Nanobody mutations against a carboxypeptidase regulatory-like domain

The target is a carboxypeptidase regulatory-like domain-containing protein from Eubacteriales.

Target sequence: MAYAVIKGLVRDTSRAPVREAVVILERLVPVYNEDLQEEDFSGVYLGHTLTNRYGEFCFPVSDRTSTYRIKVFDNGHGEGRLQ

Starting nanobody, numbered sequentially along the chain: QVQLVESGGGLVQAGDSLRLSCAASGRTFSIDMMAWFRQAPGKEREFVAAIIVIVGRPYYADSVRGRFTISKDNAKNTVNLRMNSLKSEDTAIYYCAADVDSRYAHRRYARDYDYWGQGTQVTVSS

Co-folded model of the target and the binder:
Amino acid sequence: MAYAVIKGLVRDTSRAPVREAVVILERLVPVYNEDLQEEDFSGVYLGHTLTNRYGEFCFPVSDRTSTYRIKVFDNGHGEGRLQ
Amino acid sequence: QVQLVESGGGLVQAGDSLRLSCAASGRTFSIDMMAWFRQAPGKEREFVAAIIVIVGRPYYADSVRGRFTISKDNAKNTVNLRMNSLKSEDTAIYYCAADVDSRYAHRRYARDYDYWGQGTQVTVSS
């Protein structure tokens, strides 16, 4: 089965790696927002991982046509950034 | 919008236990993280504990680790803070906070939380 890899690097504002941050992968699914009467997006949880000592993470995904969202939660050491 | 209501505060003796609850309502499906902060008189609000809602992963300030437990009741959209072995320095107003649809969140930083409750007083007498 062919698949792709979503990967990235989390660094704080001093460009140091953010270790052991929780990284959540979601698939964005269009939904109709009745309150606003327009199309919106909902995130479907697919999984999570922790950044390693270099701030790196990766997710294998089999659906290369979907839109994905990454959410990052760290221990509060500076601001994290996605690479 | 999200609304948060804390309950469970009160006056207790040092060494006692207390359970705080935070009930969330509104667009609760969009909540990524919930946290407890506290503020003693004359001090800045400080981080106490947080939980990443979808995975249930808890985080604690060093000052409360091993004594406090944060947990989520998925059926009630409620987050609880079980506080054991209370000390006089735990006296504060405790605030519940929620972070919604953030791409990046620092669980310790109050500025990363979009919604806040009114607070519940916890007083620990010696």

All structures and effects described here come from computational prediction, not measurement.

Design 1. What does I52V/I54N/R107E, spanning CDR2 and CDR3, do? Result: Predicted affinity is lower. Originally, binder I52 rests on target V22 and F73, I54 on target Y45, and R107 hydrogen-bonds to target D74 and N75. The mutant cannot be placed reliably, so the cause is uncertain, though a glutamate near D74 might be repelled.

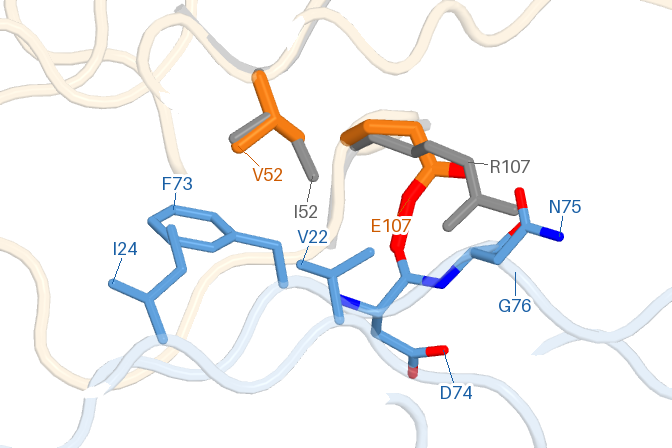
R107E and I52V near target V22, F73, D74 and N75, with old side chains gray, new ones orange and target residues blue. Here and below, any dashes link polar atoms that lie close in one sampled model; the discussion ignores those that don't recur across predictions.

Design 2. How does D32S/D101W/A105Q, in CDR1 and CDR3, fare? Result: It is a predicted loss. Serine cannot reproduce binder D32's salt bridge to target K71, and glutamine may fit poorly where A105 lies against target F73. With no dependable binding geometry, both explanations are tentative.

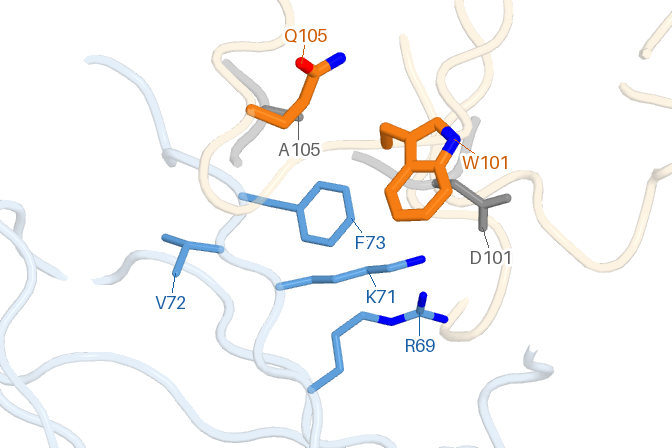
A105Q and D101W beside target R69, K71, V72 and F73.

Design 3. What follows from M33I/H106R, in CDR1 and CDR3? Result: The pair is predicted to be tolerated, with little change. Binder residue 33 still meets target F73. Arginine trades H106's hydrogen bonds to target D74 and the G78–G80 backbone for a salt bridge to E79, perhaps an even exchange. The starting design remains the current lead.

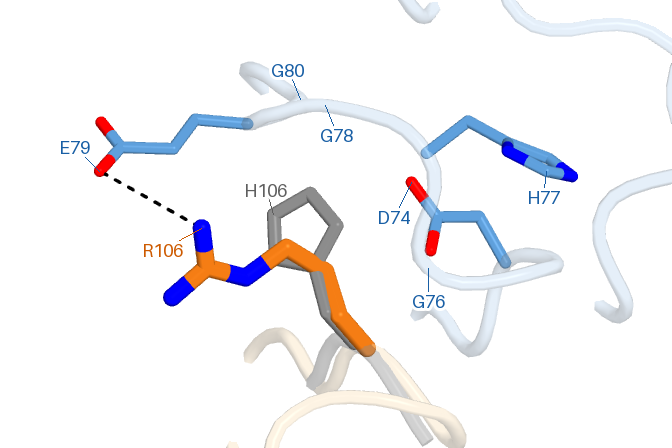
H106R beside target D74 and G78–G80.

Design 4. What happens with I52V/I54M in CDR2? Result: The modelled interface deteriorates, and no trustworthy placement emerges. The binder's isoleucines may suit the largely nonpolar target surface at V22, F73 and Y45 better than shorter valine and flexible methionine.

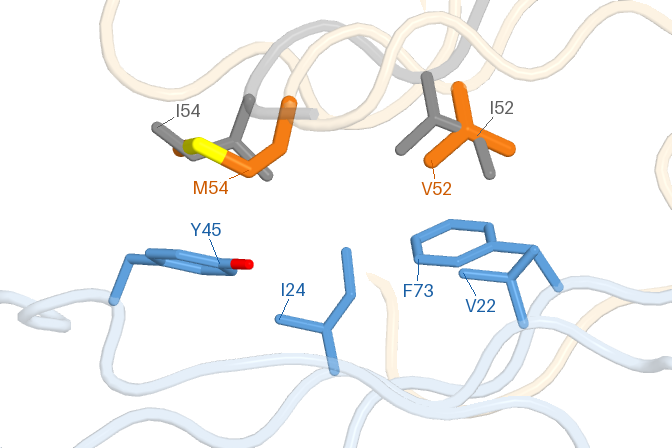
I52V and I54M near target V22, Y45 and F73.

Design 5. What does D101N/R103P/A105V do in CDR3? Result: It gives a predicted gain and becomes the current lead. Binder N101 hydrogen-bonds to target K71, which the aspartate only grazed. P103 and V105 preserve backbone pairing with the target strand at V72 and D74, and Y104 now reaches target V10. Proline may stiffen the loop and valine favors strand geometry, but their contributions are not separated.

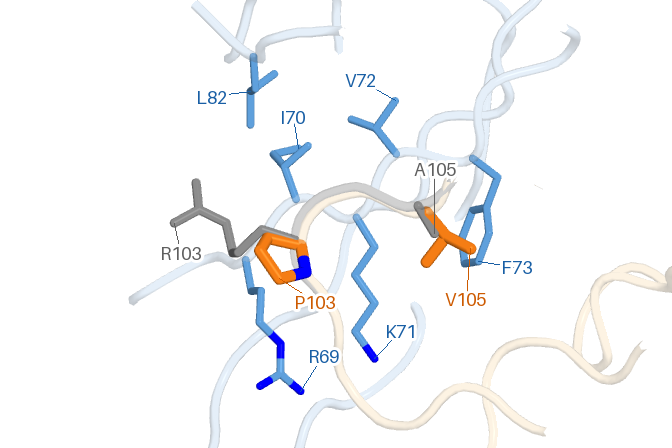
A105V and R103P along target K71, V72 and F73.

Design 6. How does Y104R/Y109G in CDR3 compare? Result: Predicted affinity falls. Binder Y104 lay against target V10 and V72 and hydrogen-bonded to D74, whereas arginine only brushes V72. Glycine gives up Y109's hold on target G78. The binder shifts and loses its backbone pairing with V72, suggesting that one or both tyrosines help seat the loop.

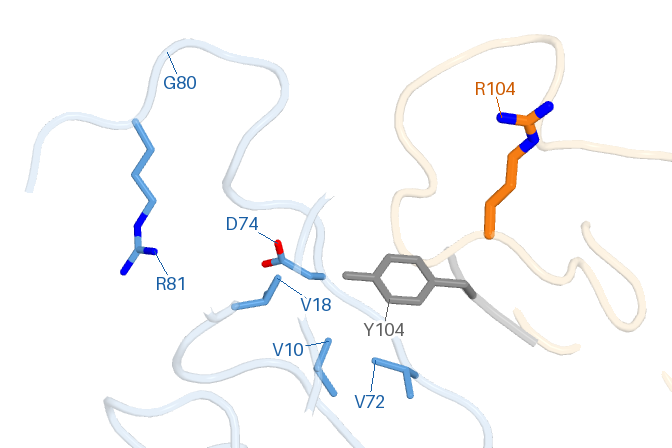
Y104R near target V10, V72 and D74.

Design 7. What comes of Y59L/R107I, in CDR2 and CDR3? Result: A large predicted gain makes this the current lead. Binder I107 gives up arginine's hydrogen bonds to target N75 but lies across F73, D74 and N75, pairing its backbone with D74. L59 also settles against N75. Covering F73 with a branched, nonpolar side chain plausibly helps.

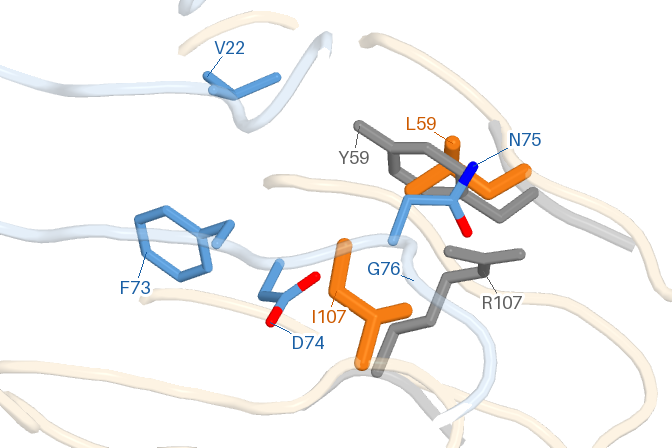
R107I and Y59L around target F73, D74 and N75.

Design 8. What is the effect of I54T/Y104M, in CDR2 and CDR3? Result: Predicted affinity is much lower. The binder's smaller T54 scarcely reaches target Y45. M104 keeps target V72 but loses V10 and the hydrogen bond to D74, so both sites probably fit less snugly.

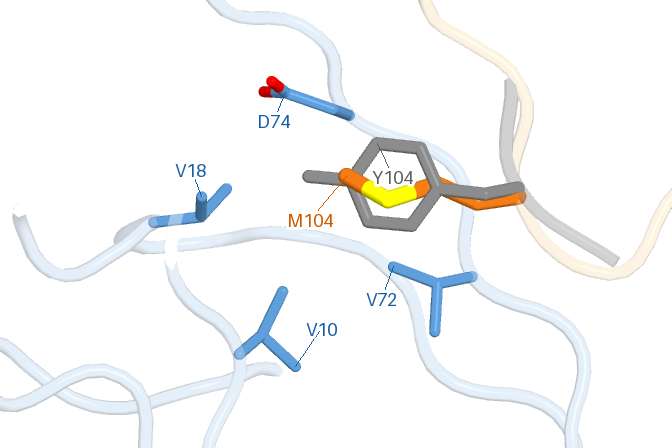
Y104M facing target V10, V72 and D74.

Design 9. How does D32I/Y104H, in CDR1 and CDR3, perform? Result: It is predicted to be very damaging. Binder I32 still touches target K71 and F73 but cannot form the salt bridge. H104 holds only target V72, apparently too short to span V10 and D74. The binder moves, and its N101 loses the hydrogen bond to K71.

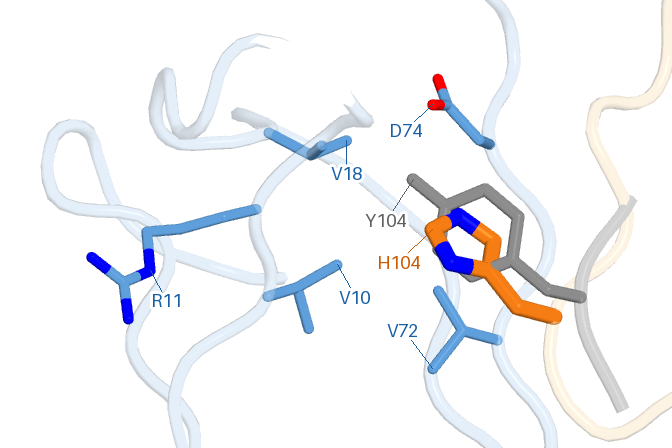
Y104H among target V10, V72 and D74.

Design 10. What does M33F/Y109E/R111D, in CDR1 and CDR3, change? Result: The modelled interface deteriorates sharply. Binder F33 makes little contact with target F73. E109 loses tyrosine's backbone hydrogen bonds to target H77 and G78, and D111 loses the salt bridge to E79. The new acids may also be repelled by E79.

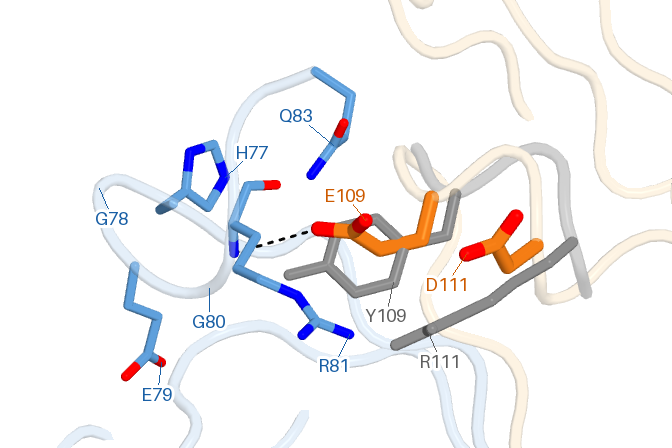
Y109E and R111D near target H77, G78 and E79.

Design 11. What about I54S/N101L/Y104F, in CDR2 and CDR3? Result: The predicted loss is large. Binder S54 still meets target Y45, and F104 keeps tyrosine's packing but lacks the hydroxyl that bonds to target D74. L101 drops the hydrogen bond to target K71, and the binder shifts. These polar links seem to matter, though neither is tested alone.

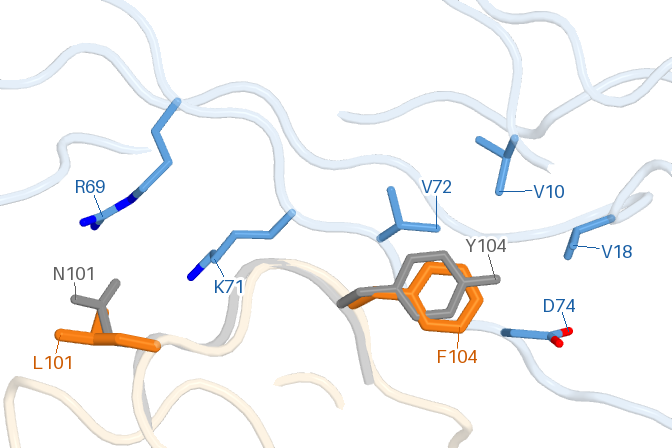
Y104F and N101L with target V10, K71, V72 and D74.

Design 12. Where does D32T/R57F, in CDR1 and CDR2, leave the binder? Result: Predicted affinity is lower. Binder F57 gains packing on target V22 and L50, while T32 forfeits the salt bridge to target K71. The added packing apparently cannot offset this and the contacts lost at target H77 and E79.

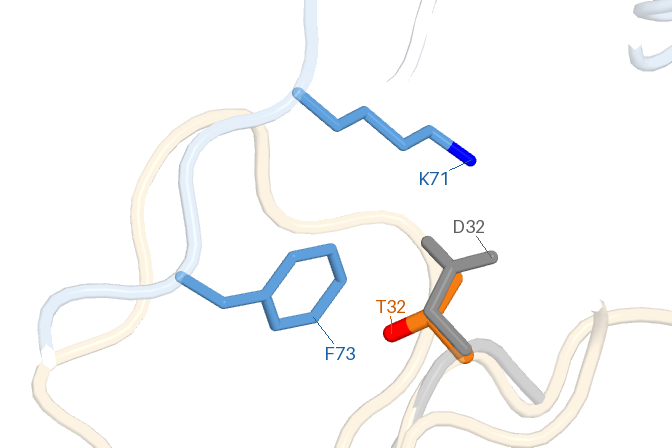
D32T beside target K71 and F73.

Design 13. What does N101E/S102F do in CDR3? Result: It is predicted to be damaging. Despite its complementary charge, binder E101 only skims target K71 and loses asparagine's hydrogen bond. F102 finds no new packing. Fit may matter more than charge at position 101.

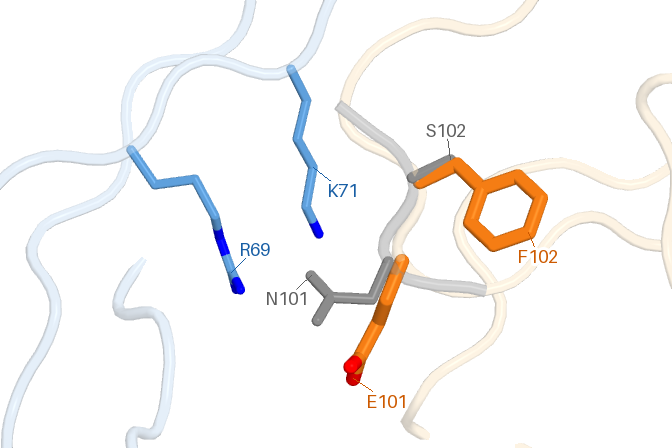
N101E and S102F near target R69 and K71.

Design 14. How does N101G/R108N in CDR3 turn out? Result: It brings a predicted loss. Binder G101 has no side chain to bond to target K71. N108, probably too short, loses arginine's hydrogen bonds to target N75 and its contact with H77.

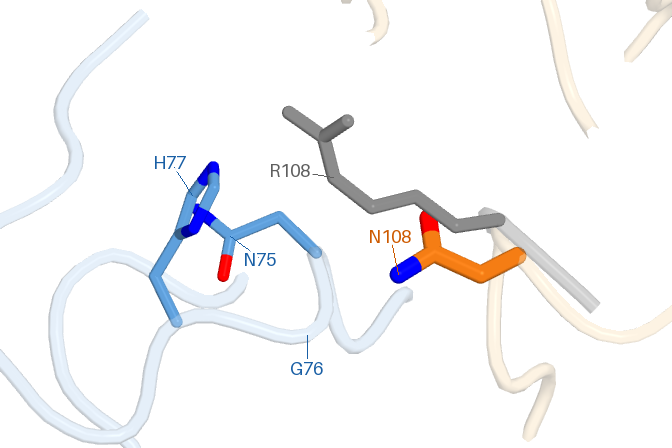
R108N by target N75, G76 and H77.

Design 15. What follows from D32W/H106Y, in CDR1 and CDR3? Result: Predicted affinity drops steeply. Binder W32 spreads over target I24, E26 and K71, and Y106 gains contact with target D74 and R81. K71 loses its bonds to binder residues 32 and 101 and pairs with D99 and S102 instead, a rearrangement that appears to compensate poorly.

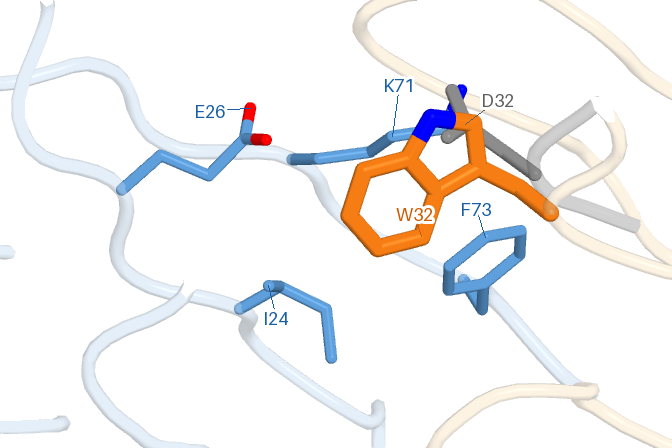
D32W against target I24, E26, K71 and F73.

Design 16. What is the effect of M33I/L59Y, in CDR1 and CDR2? Result: The modelled interface improves, and this becomes the current lead. Binder I33 still touches target F73, and the restored Y59 touches N75, while some contacts with target H77 and E79 disappear. The contacts do not explain the gain. Leucine 59 proves dispensable, pointing to R107I as the likelier source of design 7's advance.

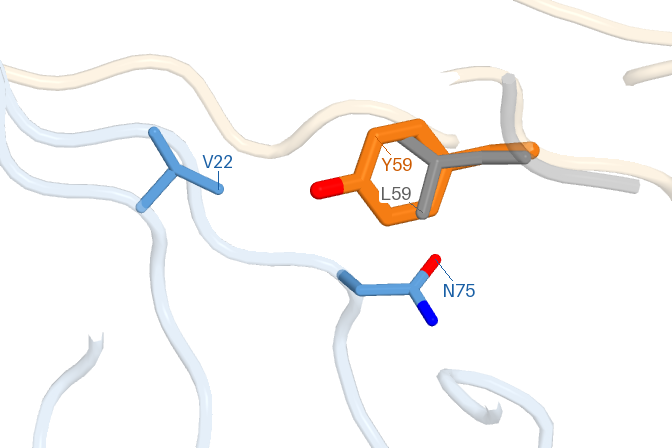
L59Y near target V22 and N75.

Design 17. How does I52T/Y59A/R108D, in CDR2 and CDR3, fare? Result: Predicted affinity is lower. Binder T52 keeps target F73 but loses V22. Neither A59 nor D108 holds target N75, so losing the packing and hydrogen bonds around that residue is a likely cost.

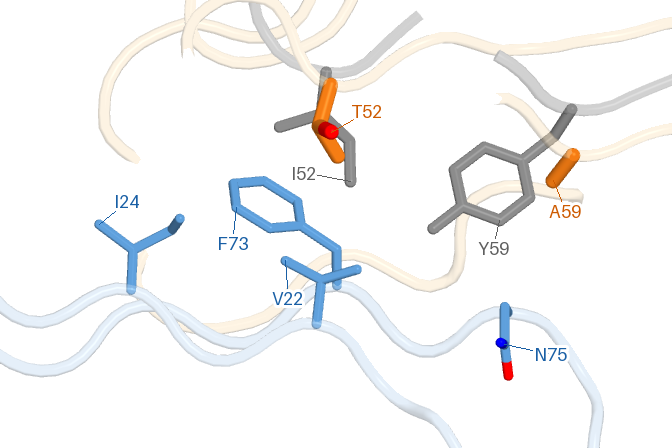
I52T and Y59A near target V22, F73 and N75.

Design 16 is the best overall. It carries M33I/D101N/R103P/A105V/R107I, with a confidently modelled interface and a large predicted gain over the start.

Final sequence: QVQLVESGGGLVQAGDSLRLSCAASGRTFSIDIMAWFRQAPGKEREFVAAIIVIVGRPYYADSVRGRFTISKDNAKNTVNLRMNSLKSEDTAIYYCAADVNSPYVHIRYARDYDYWGQGTQVTVSS

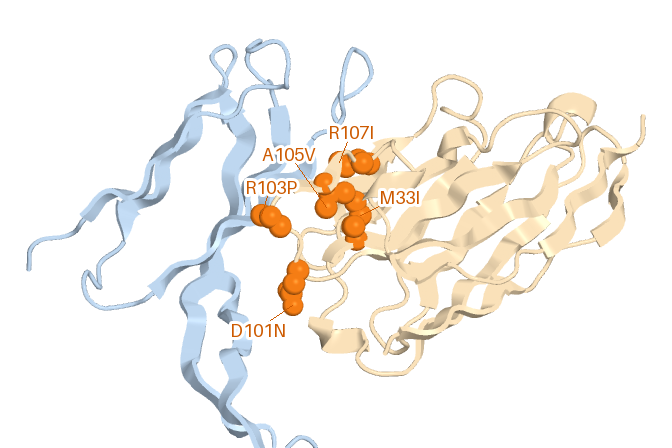
The final complex, with the target pale blue, the binder pale orange and side chains that differ from the start as orange spheres.

Because mutations came in groups, single-position preferences are inferences. The predictions favor a CDR3 that pairs its backbone with the target strand at V72 and D74, using binder P103, V105 and I107. Branched nonpolar side chains at binder 33, 52, 105 and 107 surround target F73, while I54 covers target Y45. Binder 104 favors tyrosine, which both packs on target V10 and V72 and hydrogen-bonds to D74. Target K71 is best served by binder D32 and N101, and target N75 by R108 and a large residue at 59.

The predictions disfavor replacing binder D32, N101 or Y104, shortening the side chains at 52, 54 or 108, and placing acids at 107–109 or 111, near target D74 and E79. Extra aromatic packing is not predicted to make up for losing the polar bonds to K71.